# Substitutions in a minibinder against UPF0102 protein SAMN02745216_03194

Target, the bacterial UPF0102 protein SAMN02745216_03194: MKSDHKARGSRGEELAALFLKKQGYKILETNYRCALGEIDIIARHKKVLAFVEVKTRTSTAFGHPKSAVTPKKQRKISMVALEYLKRNRKLGQAARFDVVSVLSDGEDPKIEIIQNAFELAYP

Starting minibinder: SEIERAVQAAFDALLRGEGFEYTESGVVVKFALKDGILYLAMYEKDKNGEYVDVLDPQEIPVKSDDELEFRLEVIMLMFAIVVKQWERAMAAQ

Co-folded model of the target and the binder:
Amino acid sequence: MKSDHKARGSRGEELAALFLKKQGYKILETNYRCALGEIDIIARHKKVLAFVEVKTRTSTAFGHPKSAVTPKKQRKISMVALEYLKRNRKLGQAARFDVVSVLSDGEDPKIEIIQNAFELAYP
Amino acid sequence: SEIERAVQAAFDALLRGEGFEYTESGVVVKFALKDGILYLAMYEKDKNGEYVDVLDPQEIPVKSDDELEFRLEVIMLMFAIVVKQWERAMAAQ
Repeated sequence: MKSDHKARGSRGEELAALFLKKQGYKILETNYRCALGEIDIIARHKKVLAFVEVKTRTSTAFGHPKSAVTPKKQRKISMVALEYLKRNRKLGQAARFDVVSVLSDGEDPKIEIIQNAFELAYP
Repeated sequence: SEIERAVQAAFDALLRGEGFEYTESGVVVKFALKDGILYLAMYEKDKNGEYVDVLDPQEIPVKSDDELEFRLEVIMLMFAIVVKQWERAMAAQ
């Protein structure tokens, strides 16, 4: 199945996926969903499985916690990631959580990757 | 393992129409099953000894006994991770 970037209509997620590819990520899934929630992008980077949250901003105000994911959100994303790993028989693979911040305030979008933004207790 | 035994115990209790609660260290998980919905709550004890939500309570549709067991397995894996994180945090104080 080819990813249909229009299924969720997110330009920020499309930009994130393109940027990740340029940074050496191989996109495996977009908009992965299960009963517990959703992960925006699942990718492989240098033999590590990366579960990626995309944060889109349109503000021109300065201030920089671009990537904060609340502890509750981290735990929910971790449960969705565990479901993916278990369904795909990948529980033993190295894994991490990355955040991509997309600032889209009209001119050129600014995109940043925060690798390993929070931990899954064991890769 | 302890986790496998907890999953089996939760599964059996839920199929009998009973709630199930499991505690390890400062972390508690609670399950109930009603009308095809698995209800999940998970709490951890903070520094003041008060329980706070690990995540917002969840309502998870399940359509079969196999799906119920799969869901319990995933949740109990997460529970084990939360327990280790809690223990590490308490040891660092």

All structures and changes in binding described here were computed, not measured.

1. In the presence of M78→R, predicted binding appeared greatly diminished relative to the start, the first working design. Binder M78, in helix 2, had rested against target R75, S78, M79 and L82. The variant could not be placed reliably on the target, perhaps because arginine brought a positive charge beside R75 and into a partly hydrophobic patch.

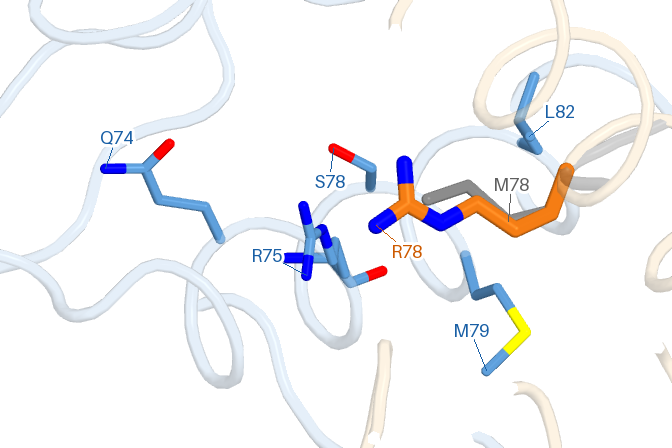
M78→R laid onto the earlier pose beside target Q74, R75, S78, M79 and L82, with the old side chain gray, the new one orange and target residues blue. The close-ups each come from a single predicted structure, whose polar contacts are dashed; the text follows the consensus of the predictions, so the two can differ.

2. Bottom line on V74→W: far poorer predicted binding. This helix 2 valine had packed against target E83, and no dependable complex emerged with tryptophan. The indole ring was probably too large for the space.

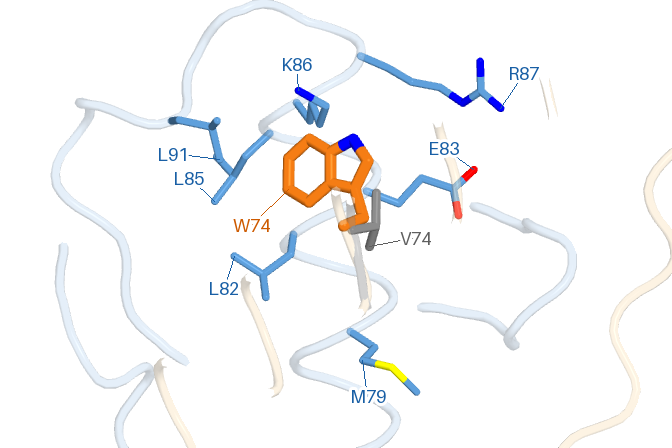
V74→W laid onto the earlier pose, with target M79, L82, E83, K86 and their neighbors.

3. Carrying F70→Y, the binder was predicted to be much weaker than the working design. F70, also in helix 2, had lain against target E83, K86 and R87. Tyrosine adds only a hydroxyl, which can be costly to bury, but the variant's placement was too uncertain to establish a cause.

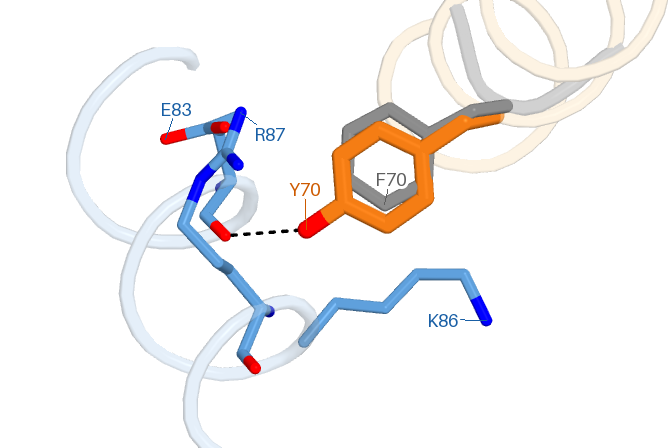
F70→Y with target E83, K86 and R87.

4. Carrying L40→V, the binder was impaired in modelled binding relative to the working design. Leucine had reached from strand 3 to target M79, whereas the shorter valine kept no consistent contact. That loss apparently outweighed new packing between binder I81 and target L120.

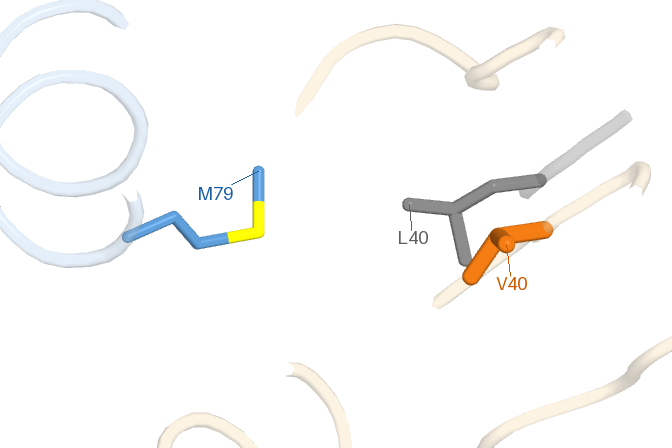
L40→V with target M79.

5. The D56→Q + M78→W variant showed sharply reduced predicted binding. Loop residue D56 had formed a salt bridge with target K72, and M78 had fitted against the helix bearing target M79. Lost charge or added bulk could have been responsible, but the substitutions came together and yielded no trustworthy bound structure.

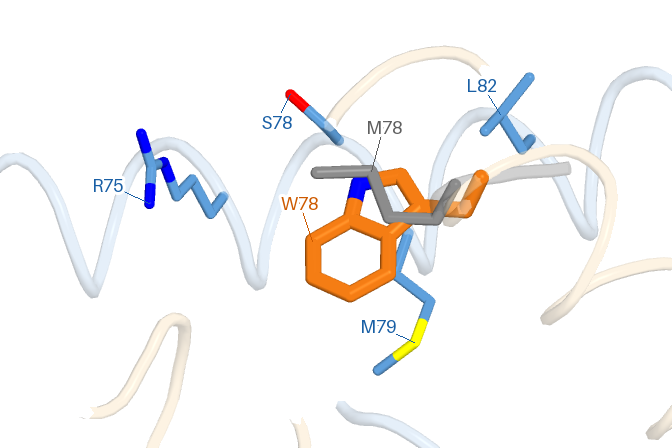
M78→W with target R75, S78, M79 and L82.

6. In the presence of D56→E, predicted binding appeared essentially unaffected. Glutamate preserved the salt bridge to target K72 and also packed against that lysine, so either acid seemed to serve. The working design kept aspartate.

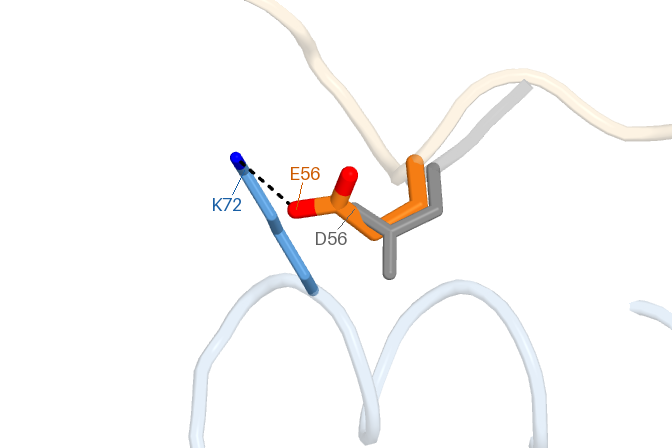
D56→E with target K72.

7. Bottom line on F70→K: much poorer computed binding, with no credible arrangement of the complex. The ring that had covered target E83, K86 and R87 gave way to a flexible, charged chain. This working design may have depended heavily on that packing.

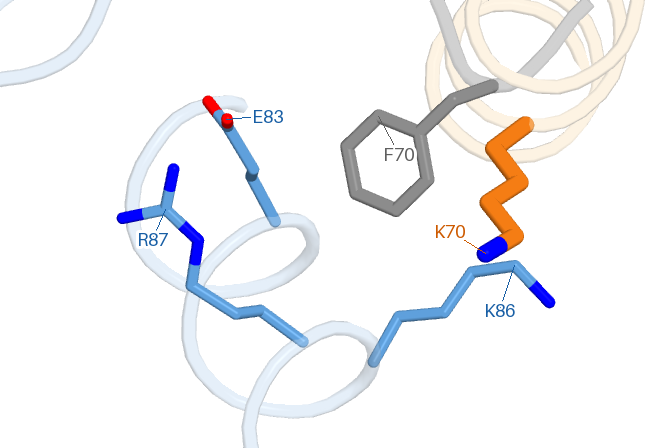
F70→K with target E83, K86 and R87.

8. Carrying F70→Y + V74→A, the binder was expected to be far weaker than the working design. Both original side chains had touched target E83, and the variant's contacts could not be assigned reliably. Tyrosine alone had caused a large drop in step 3, so the effect of alanine remained unknown.

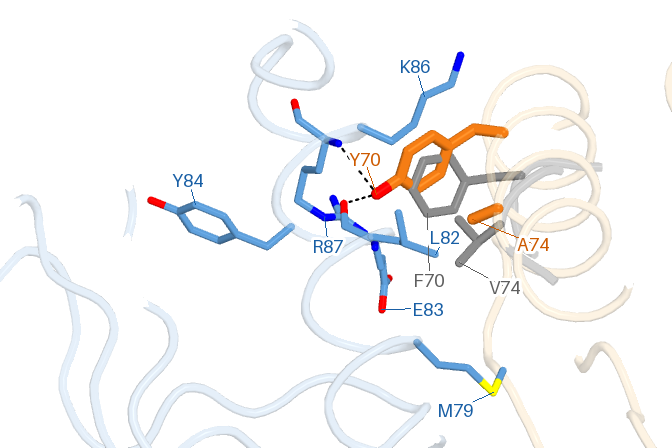
F70→Y + V74→A with target M79, L82, E83, Y84, K86 and R87.

9. Carrying Q85→W, the binder was, in relation to the working design, impaired in predicted binding. The helix 2 glutamine had touched target A121; tryptophan lay against target R75 instead, while binder V74 gained contact with target K86. The bulky ring may have shifted the binder into a less favorable fit.

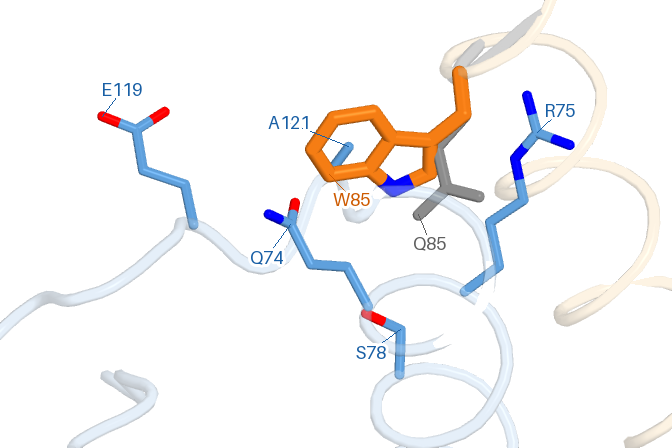
Q85→W, with the old binder laid onto the new pose, beside target Q74, R75, S78, E119 and A121.

10. The V54→A + L77→M variant showed greatly improved predicted binding and became the working design. Loop position 54 exchanged packing against target R75 for a backbone hydrogen bond to it. In helix 2, L77 had only grazed target L82, K86 and L91, whereas methionine settled against both leucines, plausibly helped by its longer, flexible, nonpolar chain. Binder Q58 also gained a hydrogen bond to target K76, and binder R71 reached target L36. Neither substitution was tested alone, so the credit belonged to the pair.

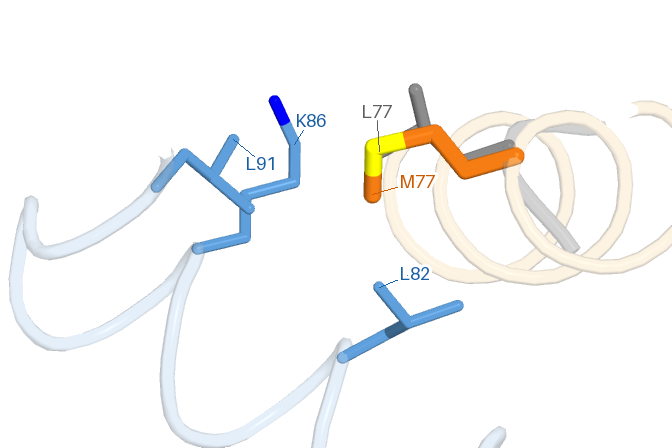
L77→M with target L82, K86 and L91.

11. In the presence of D56→N + I60→V, modelled binding appeared about the same, and neither was kept. The salt bridge to target K72 became a hydrogen bond. In strand 5, valine touched target A35 as well as the existing partner L36, while binder Q58 lost its hydrogen bond to target K76. Gains and losses may have cancelled.

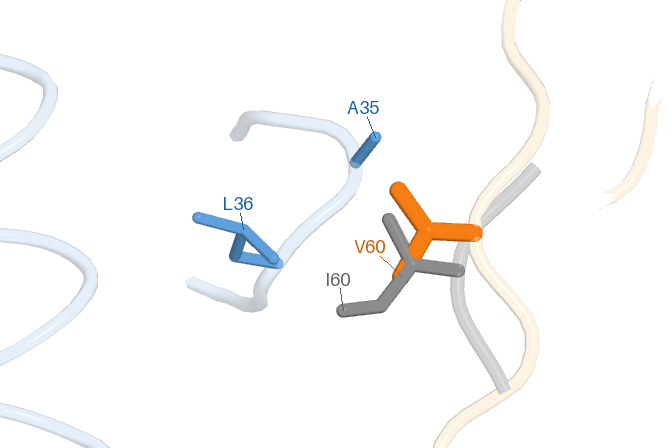
I60→V with target A35 and L36.

12. Bottom line on M78→L: improved predicted binding, and a new working design. Leucine retained contact with target R75 and M79 but gave up S78 and L82. Binder L55 and Q58 gained packing against target K76 and M79, respectively, while binder L40 lost touch with M79. Unlike arginine or tryptophan, leucine is both compact and nonpolar, which may have let its neighbors seat better.

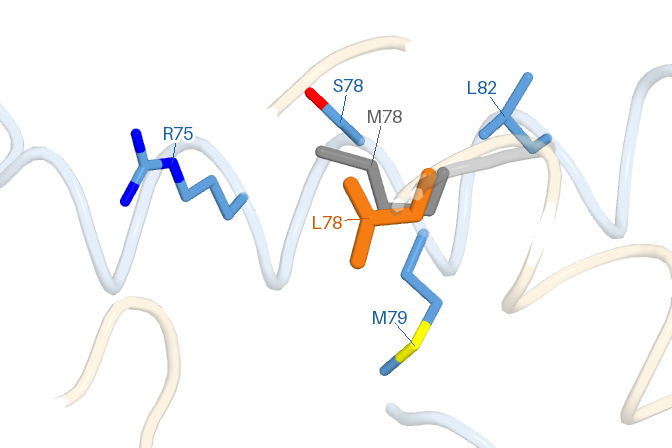
M78→L with target R75, S78, M79 and L82.

13. Carrying V74→D, the binder was predicted to be far weaker than the working design. Valine had by now nestled among target L36, L82 and E83. Aspartate lost L82 but formed a salt bridge with target K86, and binder F70 traded packing against E83 for a backbone hydrogen bond to K86. Burying a carboxylate beside a leucine and a glutamate probably cost more than the new bonds returned.

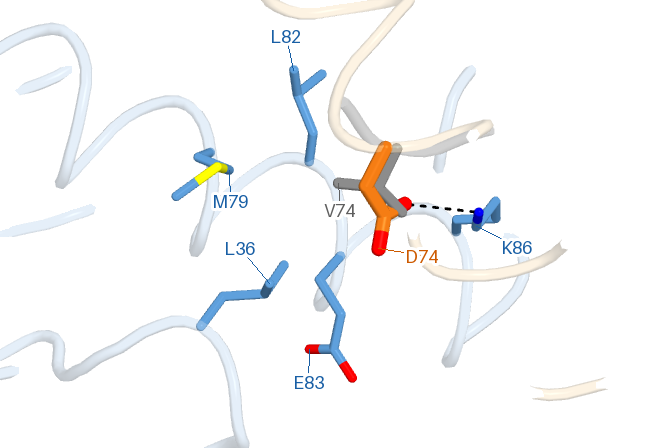
V74→D with target L36, M79, L82, E83 and K86.

14. Carrying P61→M + V82→Y, the binder was impaired in computed binding compared with the working design. Position 61, in strand 5, merely brushed target A35 before and after. At position 82, in helix 2, tyrosine kept valine's packing against target R75 and added a hydrogen bond, but binder L78 and Q85 lost their contacts with that arginine.

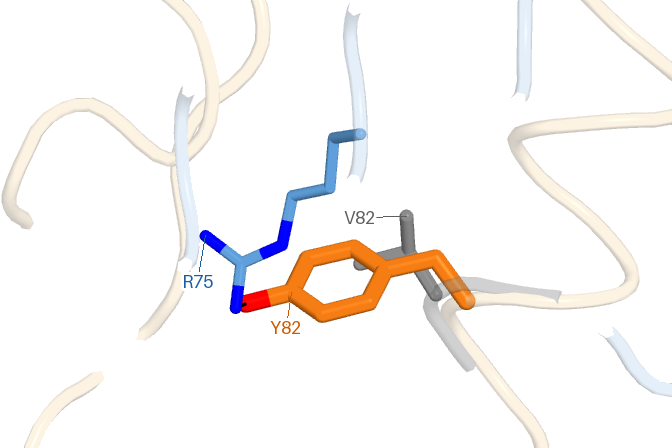
V82→Y, from the paired variant, with target R75.

15. The V82→Y variant showed reduced predicted binding, so tyrosine alone sufficed for a decline. It again hydrogen-bonded to target R75, while binder L78 lost its packing there and binder Q85 its hydrogen bond. Although binder A54 gained packing against R75 and L78 reached target L82, the ring seemed to disturb a better arrangement around the arginine.

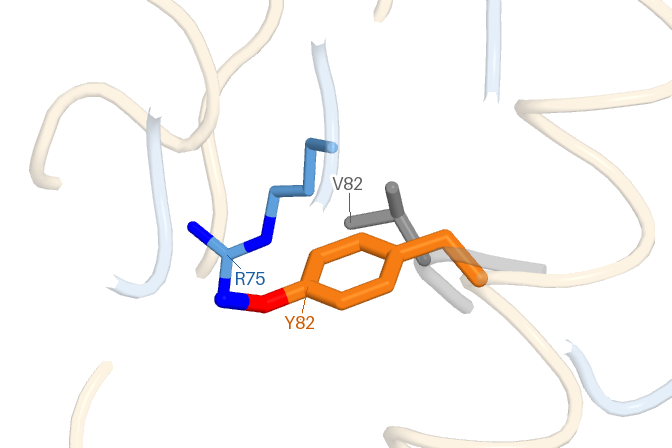
V82→Y alone, with target R75.

16. In the presence of F70→K, predicted binding appeared largely unaffected, and the working design kept phenylalanine. The packing against target E83, K86 and R87 disappeared, while binder D56 and I60 gained packing against target K72 and A35, respectively. The contrast with step 7 suggested that the substitutions adopted since had made the interface less reliant on this ring.

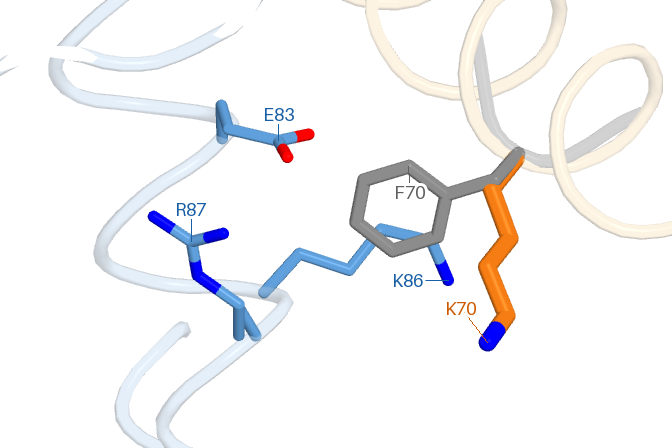
F70→K with target E83, K86 and R87.

17. Bottom line on R71→N: improved modelled binding, and it joined the working design. The helix 2 arginine had formed a salt bridge with target E83 but also sat near the positive charge of target R87. Neutral asparagine shed both interactions and still packed against target L36, while binder I60 picked up target A35. Relieving the repulsion may have been worth more than the salt bridge.

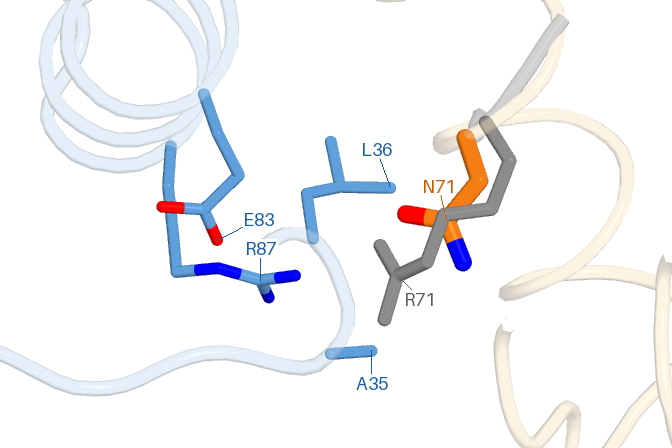
R71→N with target A35, L36, E83 and R87.

18. The R88→L variant showed practically unchanged predicted binding and was not adopted. This helix 2 arginine had scarcely reached target A121, and leucine made no lasting contact, consistent with a position at the margin of the interface.

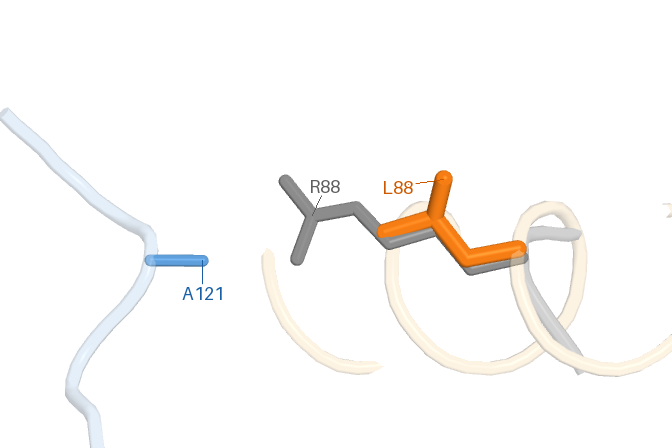
R88→L with target A121.

The best design overall carried V54→A + R71→N + L77→M + M78→L. It was predicted to bind far better than the start, through a confidently modelled interface.

Final sequence: SEIERAVQAAFDALLRGEGFEYTESGVVVKFALKDGILYLAMYEKDKNGEYVDALDPQEIPVKSDDELEFNLEVIMMLFAIVVKQWERAMAAQ

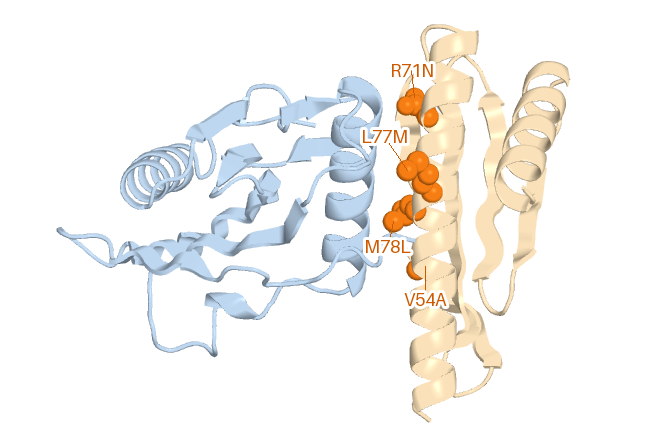
The whole final complex, with the target pale blue, the binder pale orange and side chains that differ from the start as orange spheres.

The predictions favored a nonpolar face on binder helix 2, laid against target L36, M79, L82 and L91. That meant a small hydrophobic valine at 74, leucine at 78 and a flexible methionine at 77, the last tested only together with alanine at 54. Binder L55, I60 and I81 extended the packing. Phenylalanine at 70 mattered greatly in the starting design but could later give way to lysine.

Around this core, the favored design met the target's basic residues with acidic or neutral polar groups. Binder E44, Q85 and the backbone of A54 engaged target R75, with a compact V82 alongside. Binder D56, Q58 and E73 paired with target K72, K76 and K86, respectively, and neutral asparagine was preferred to arginine at 71.

The predictions argued against large aromatics at binder positions 74, 82 and 85, an acid at 74, arginine at 78 and, in the starting design, a shorter side chain at 40. An added hydrogen bond or salt bridge did not ensure better predicted binding when it came at the expense of existing packing.